# A nanobody against a PaRep2b domain

A tyrosine sits on a strand of our target, in a site it shares with lysines, arginines and aspartate-bearing loops. The target is a PaRep2b domain-containing protein from an unclassified Pyrobaculum, possibly just one domain of it, and our binder is a nanobody. Every structure and binding effect we will see is computed, and none is measured.

Here is the target: MEEGRSRSALRLVGLERDGVKVLDVKTEEKDDKLYVTLRAEVDGAAGEYKITFYREGSGARRLMFYVKGEEAVARVVKLVEVLTGERPSVAERPDGLTRIGGAGRHIDALARYEELREAIERWSNR

And here is the starting nanobody: EVQLVESGGGLVQAGGSLRLSCVASGISISDDPTAWYRQPPGNERDWVATIFEDDEIYADSVKGRFTVSRDNAKNTLYLQMNSLEPEDTATYYCWDFDREIWGQGTLVTVSS

A model of the two together, with the target as the first chain:
Amino acid sequence: MEEGRSRSALRLVGLERDGVKVLDVKTEEKDDKLYVTLRAEVDGAAGEYKITFYREGSGARRLMFYVKGEEAVARVVKLVEVLTGERPSVAERPDGLTRIGGAGRHIDALARYEELREAIERWSNR
Amino acid sequence: EVQLVESGGGLVQAGGSLRLSCVASGISISDDPTAWYRQPPGNERDWVATIFEDDEIYADSVKGRFTVSRDNAKNTLYLQMNSLEPEDTATYYCWDFDREIWGQGTLVTVSS
């Protein structure tokens, strides 16, 4: 964690780092969740990445992706590592979907980006 | 608060059909994957079917006999069960992927 970091110093749209290029972002609050949809290229492959922010029964903040296929999993893991500096959890399911998850540290890292900060803070303070 | 409430279970003879419902409140089921699981007596819960976006995915044991669907306007998940076998006897649960919460369950008993 960098001391003295500015909460509005980072831009997500236009970010290009380590093979990740973020092209667009949208947010939508619905019920008790926040949905963030990124349009991005990861290692040259364009894709759309939907992040669901939710609270566990305990109140703990979580984020998740549901993806199918080893290549998609690898791209999401890289996307999360590049954007947050932290590796996400990865769990395969019997239906062939993979759940890729993050916790408060991943969410706080994402809240540093100008385009997400207000939405994440508003959702977090519910 | 978030709740999932299953209904439609009962006693049915082998070869018969039942339609299960799971009504969600406090969340919208249209944006997230949702699933049916079942727990046979004395056994662990087994995955049955998942609906995610436009895809329906089934366990091999129920393919061709069961159909999962949802009605977004009613915030309800359905499981149509045809050609029921005694091995389908179980308590059936709907499950929310994001919250990892279960409904209360509805019992299906298939007699031979």

We number residues sequentially along each chain, without an antibody scheme. That tyrosine is the target's Y66, and the binder meets it with P33 in CDR1, F52 in CDR2 and F97 in CDR3. Each variant is built on the best design so far and compared with it, and its mutations carry forward only if it does better.

## Around the target's Y66

We begin with F97H. The binder's F97 rests against the target's Y66 and R93 and makes a backbone hydrogen bond to Y66. As a result of the mutation, predicted affinity is neither gained nor lost. Histidine keeps the Y66 contacts and adds hydrogen bonds to the target's D95 and R99, but the binder's D32 and Y37 lose theirs to the target's Y35 and R93. Gains and losses probably cancel.

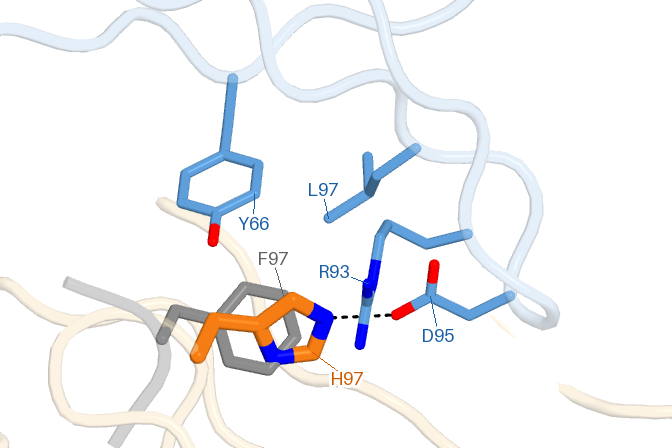
F97H near the target's Y66, R93 and D95, with the old side chain gray, the new one orange and target residues blue. Throughout, dashed lines are the polar contacts of just the one model drawn; the description keeps to bonds found in a majority of the models.

Now take F97A together with D32E. The binder's D32 forms a salt bridge with the target's K33, and both touches and hydrogen-bonds to its Y35. The predicted change in binding is an increase, and we keep both mutations. E32 retains only the salt bridge, while A97 still touches Y66 and makes a backbone hydrogen bond to the target's R99. The phenylalanine ring appears dispensable, though the contacts do not explain the gain and we cannot credit either mutation alone.

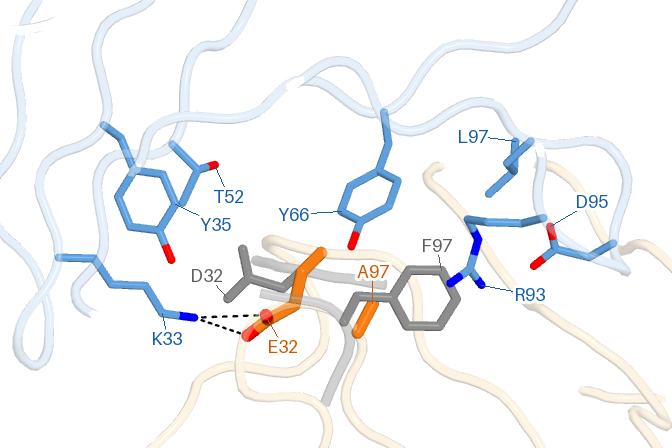
F97A and D32E, with the target's K33, Y35, Y66 and R93.

## CDR2 and the target's D95 loop

D55F changes a binder aspartate that has no steady contact with the target. The predicted consequence is weakened binding. The new ring lies against the target's K68 and L97, and the binder's I57 also reaches K68, but its T50 loses a hydrogen bond to the target's D95. Perhaps the added packing does not make up for removing a negative charge near a lysine.

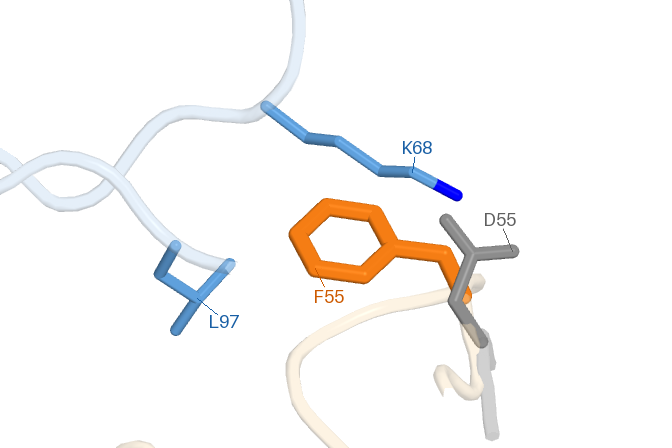
D55F beside the target's K68 and L97.

Next come G26Y, T50Y and I57Y together. The binder's G26 only grazes the target's D31, T50 touches and hydrogen-bonds to the target's D95, and I57 leans on D95 and L97. Under these mutations, the interface is expected to become far weaker. No reliable pose emerges, so we have no new contacts to read. The bulky rings may crowd the D95 loop, but we cannot single one out.

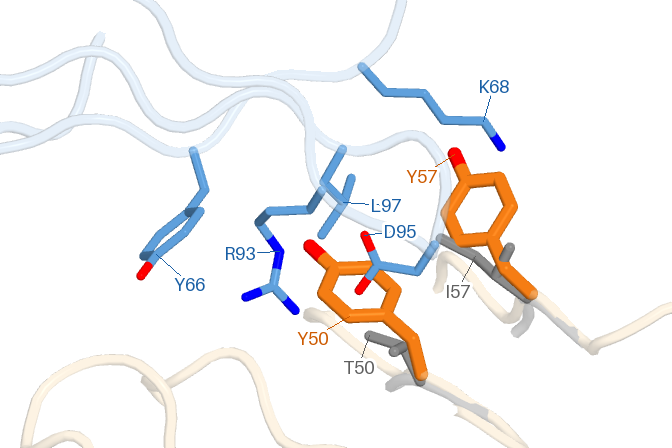
T50Y and I57Y laid onto the earlier design's pose, near the target's R93, D95 and L97.

F52M replaces a binder ring that sits against the target's Y66 and L97. By the prediction, adding it should make binding weaker. Methionine holds on to L97 but loses Y66, while the binder's S30 gains a hydrogen bond to the target's K30. This suggests that contact with Y66 is the valuable part of what position 52 does.

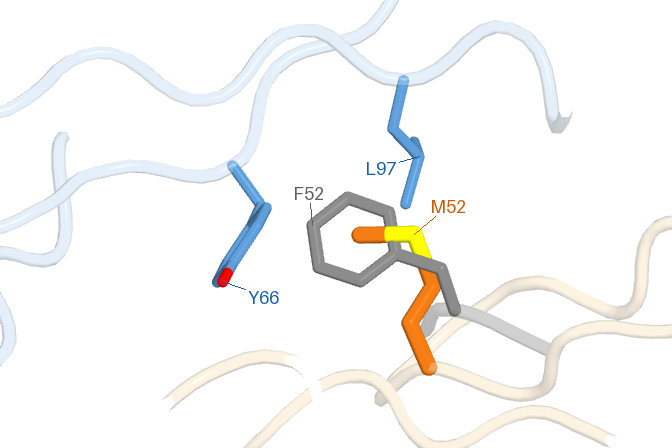
F52M with the target's Y66 and L97.

## Across the target's strands

Let us pair E32D with P33I. The binder's E32 bridges to the target's K33, and P33 lies against Y66 and L97. Predicted affinity comes out about the same. Both new residues keep those partners, although the binder's D31 and D98 lose packing against the target's Y35 and K33, respectively. Position 32 seems to accept either acid, and position 33 another nonpolar side chain.

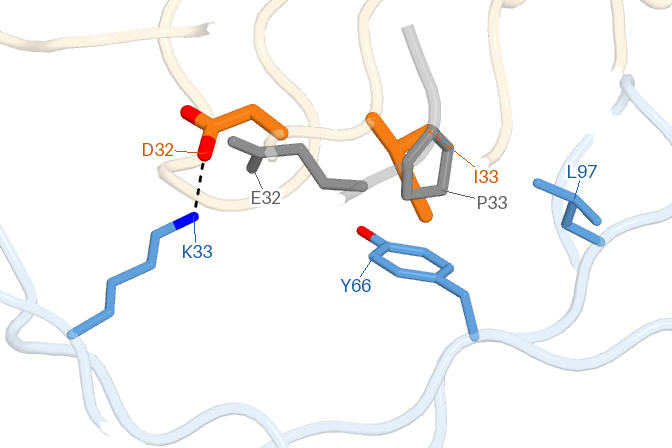
P33I and E32D, with the target's K33, Y66 and L97.

Consider F52N with D98Y. The binder's F52 contacts Y66 and L97, while D98 touches the target's K33 and M64 and forms a salt bridge with K33. The computed change in binding is a decrease. Y98 spreads over the target's K33, T52, Y54, M64 and Y66, hydrogen-bonding to T52, and the binder's E53 gains a salt bridge to the target's K50. But N52 leaves Y66 and hardly reaches L97. That loss may outweigh the gains, though the mutations are not tested separately.

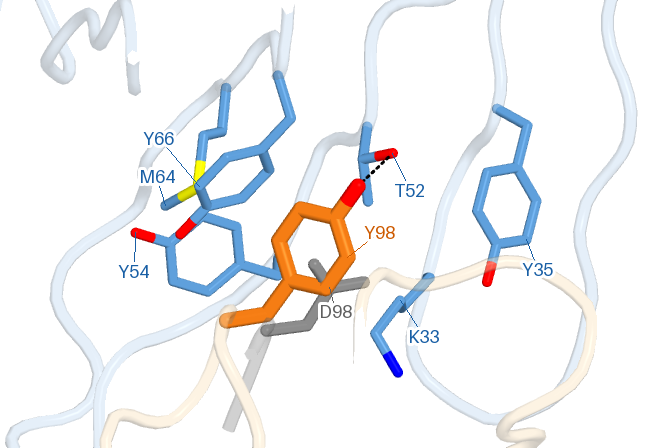
D98Y among the target's K33, T52, Y54, M64 and Y66.

## The target's charged loops and their neighbors

T50N and W95Q change the binder's hydrogen-bond partner for D95 and a tryptophan resting on the target's R93. The expected consequence is weakened binding. N50 preserves the threonine's contacts, but Q95 makes no steady contact. The binder's P33 and I57 also slip off L97, and its D31 off the target's Y35. The tryptophan may help support the surrounding loops, although asparagine could share the blame.

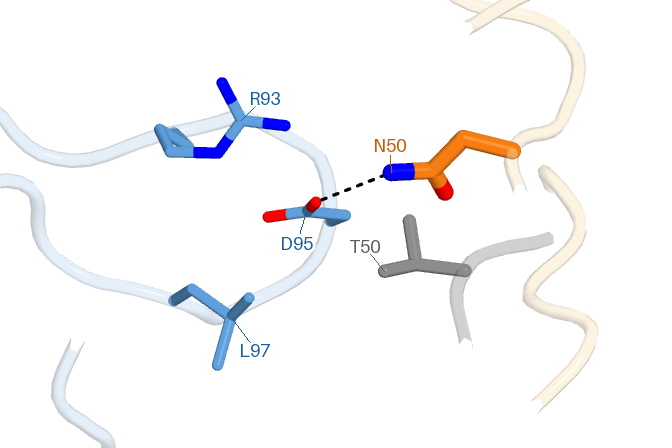
T50N near the target's R93, D95 and L97.

D31E lengthens a binder acid that forms salt bridges with the target's K30 and K50 and touches Y35. Under this mutation, the modelled interface becomes neither stronger nor weaker. Glutamate keeps those contacts and adds a backbone hydrogen bond to K50, but it also approaches the target's E28. Repulsion between the acids may offset any benefit.

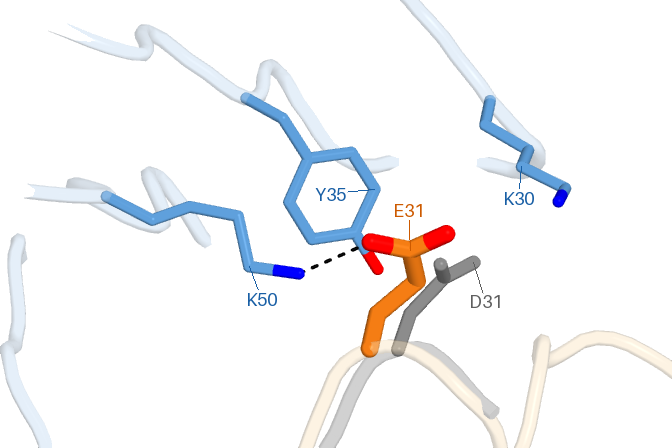
D31E with the target's K30, Y35 and K50.

Now we combine E32M, T50S and I57L. In the binder, E32 pairs with the target's K33, T50 engages D95, and I57 touches D95 and L97. Adding these mutations is predicted to make binding weaker. S50 and L57 keep the old contacts, while M32 trades the salt bridge for packing on K33 and M64. The binder's D98 loses M64 and ends up near the target's D32, a like charge. These changes in charge pairing are a plausible cause.

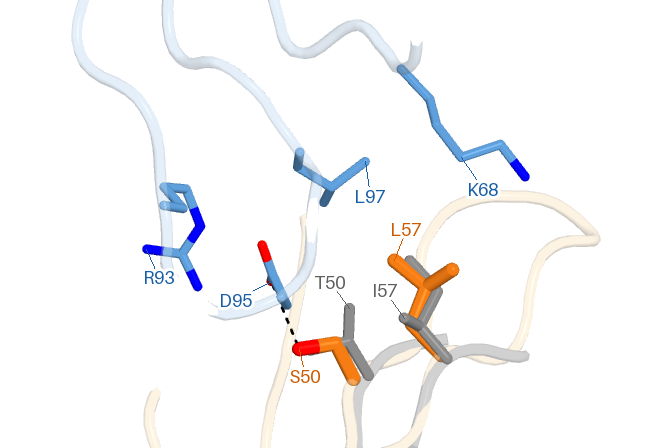
I57L and T50S near the target's D95 and L97.

What about T50R alone? Again we replace the binder threonine that touches and hydrogen-bonds to the target's D95. As a result, a great deal of predicted affinity is lost, and the complex has no trustworthy pose. Arginine looks like a natural partner for aspartate, but it may be too long for this spot, with the target's positive R93 nearby as well.

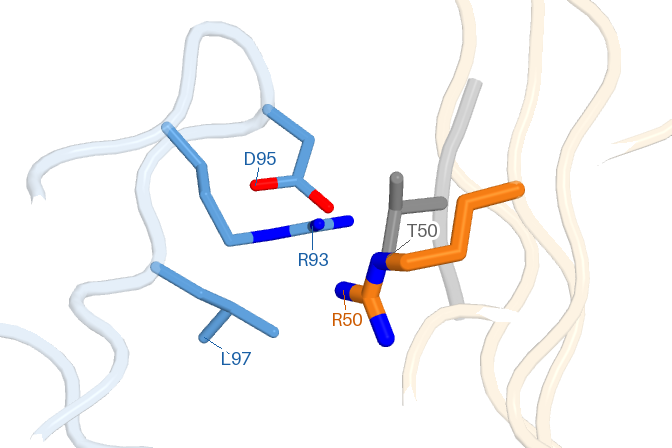
T50R by the target's R93, D95 and L97.

## CDR3 and the strand face

Take S28T, D55F and D98N. The binder's S28 just brushes the target's K30 and D31, D55 has no steady partner, and D98 contacts K33 and M64. The predicted change in binding is a decrease. T28 meets K30 and makes a backbone hydrogen bond to the target's D31, and F55 again covers K68 and L97. N98 keeps only M64. Losing the K33 salt bridge with no new packing at that position may hurt, but D55F is already unfavorable alone.

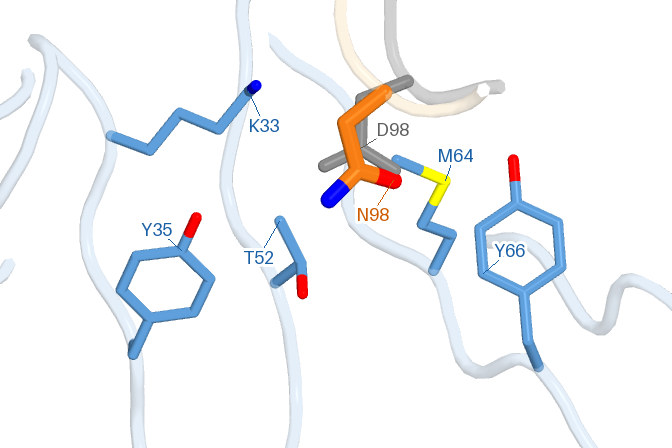
D98N with the target's K33 and M64.

Next are P33L, F52I and D98M. The binder's P33 and F52 both touch Y66 and L97, and D98 has its K33 salt bridge and M64 contact. The predicted consequence is strengthened binding, so all three carry forward. L33 lies against Y66 and R93, I52 stays on Y66, and M98 stretches across the target's K33, T52, Y54 and M64. The binder's E53 pairs with the target's K50, and the binder's R99 no longer sits near the positive K33. Broader nonpolar packing that preserves the Y66 contacts probably helps, but the credit belongs to the set.

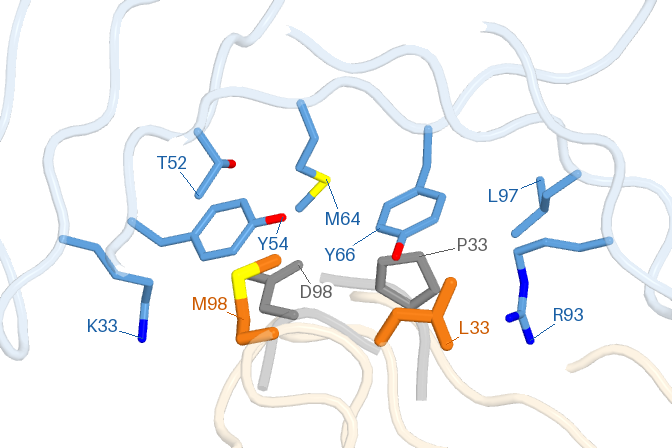
D98M and P33L, with the target's K33, T52, Y54, M64, Y66 and R93.

A97D changes the binder alanine that touches Y66 and makes a backbone hydrogen bond to the target's R99. Under this mutation, the interface is expected to become stronger, and we keep it. Aspartate retains those contacts, hydrogen-bonds to Y66, and forms salt bridges with the target's R93 and R99. A short acid seems well matched to these arginines, enough to outweigh some new like-charge approaches elsewhere and the binder's W95 leaving R93.

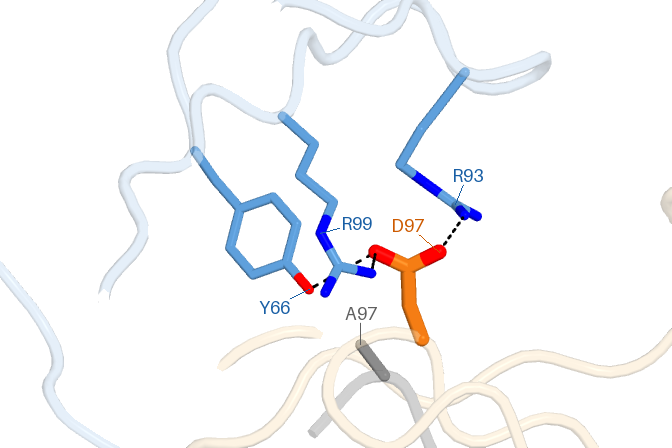
A97D with the target's Y66, R93 and R99.

Now consider L33M, E53D and M98F. The binder's L33 touches Y66 and R93, E53 pairs with K50, and M98 covers K33, T52, Y54 and M64. Adding these mutations should, in the prediction, make binding weaker. M33 keeps the same partners. F98 also reaches Y66 but lacks methionine's backbone hydrogen bond to the target's R99, and D53 loses the salt bridge, perhaps because it is too short. The binder's D31 also comes close to the target's D31. Any of these could contribute.

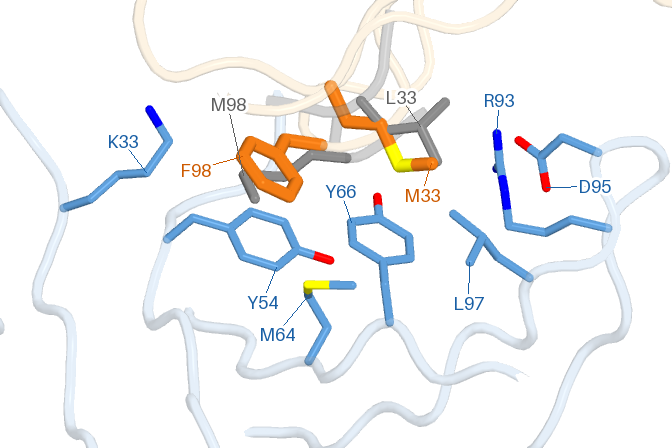
M98F and L33M, with the target's K33, Y54, M64, Y66 and R93.

T50G and D97Q replace the binder's hydrogen-bond partner for D95 and its acid facing the target's R93, R99 and Y66. As a result, predicted affinity falls sharply, and no dependable pose is found. Glycine has no side chain to offer D95, and neutral glutamine cannot form salt bridges. Two anchors probably go at once, though we cannot divide the cost between them.

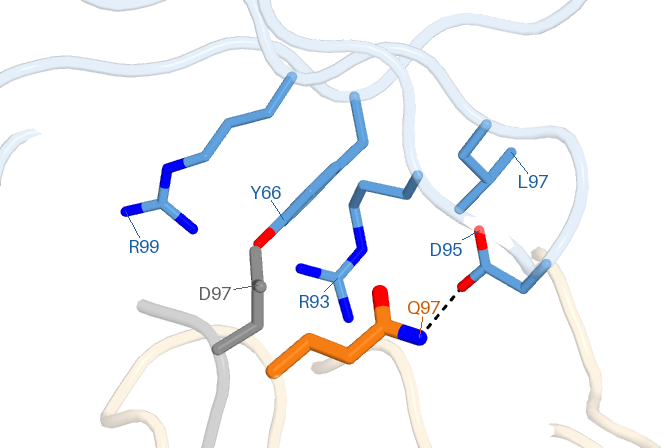
D97Q near the target's Y66, R93 and R99.

## What this target wants

The best design overall carries D32E, P33L, F52I, F97D and D98M relative to the start. It is predicted to bind far better, with a confidently modelled interface.

Here is its sequence: EVQLVESGGGLVQAGGSLRLSCVASGISISDELTAWYRQPPGNERDWVATIIEDDEIYADSVKGRFTVSRDNAKNTLYLQMNSLEPEDTATYYCWDDMREIWGQGTLVTVSS

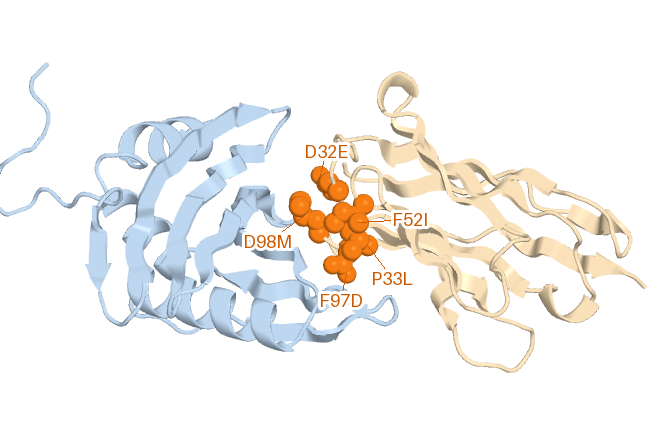
The whole final complex, with the target pale blue, the binder pale orange, and side chains that differ from the start as orange spheres.

The predictions favor a short acid at binder position 97, facing the target's R93 and R99 and hydrogen-bonding to Y66. They favor nonpolar side chains at 33 and 52 that stay against Y66, and methionine at 98 across the target's K33, T52, Y54 and M64, although those gains come as a group.

Around that center, they favor binder acids facing target lysines: position 31 for K30, 32 for K33, and glutamate at 53 for K50. Threonine is the safest choice at binder position 50, against the target's D95, since every variant that replaces it fares worse, though only arginine is tested alone.

The predictions argue against bulk at binder position 50, phenylalanine at 55, and any residue at 52 that lets go of Y66. Variants with an aromatic ring at 98 or glutamine at 95 also fare worse, always alongside other mutations. On this target, added contacts alone do not promise better predicted binding, so check what each one displaces.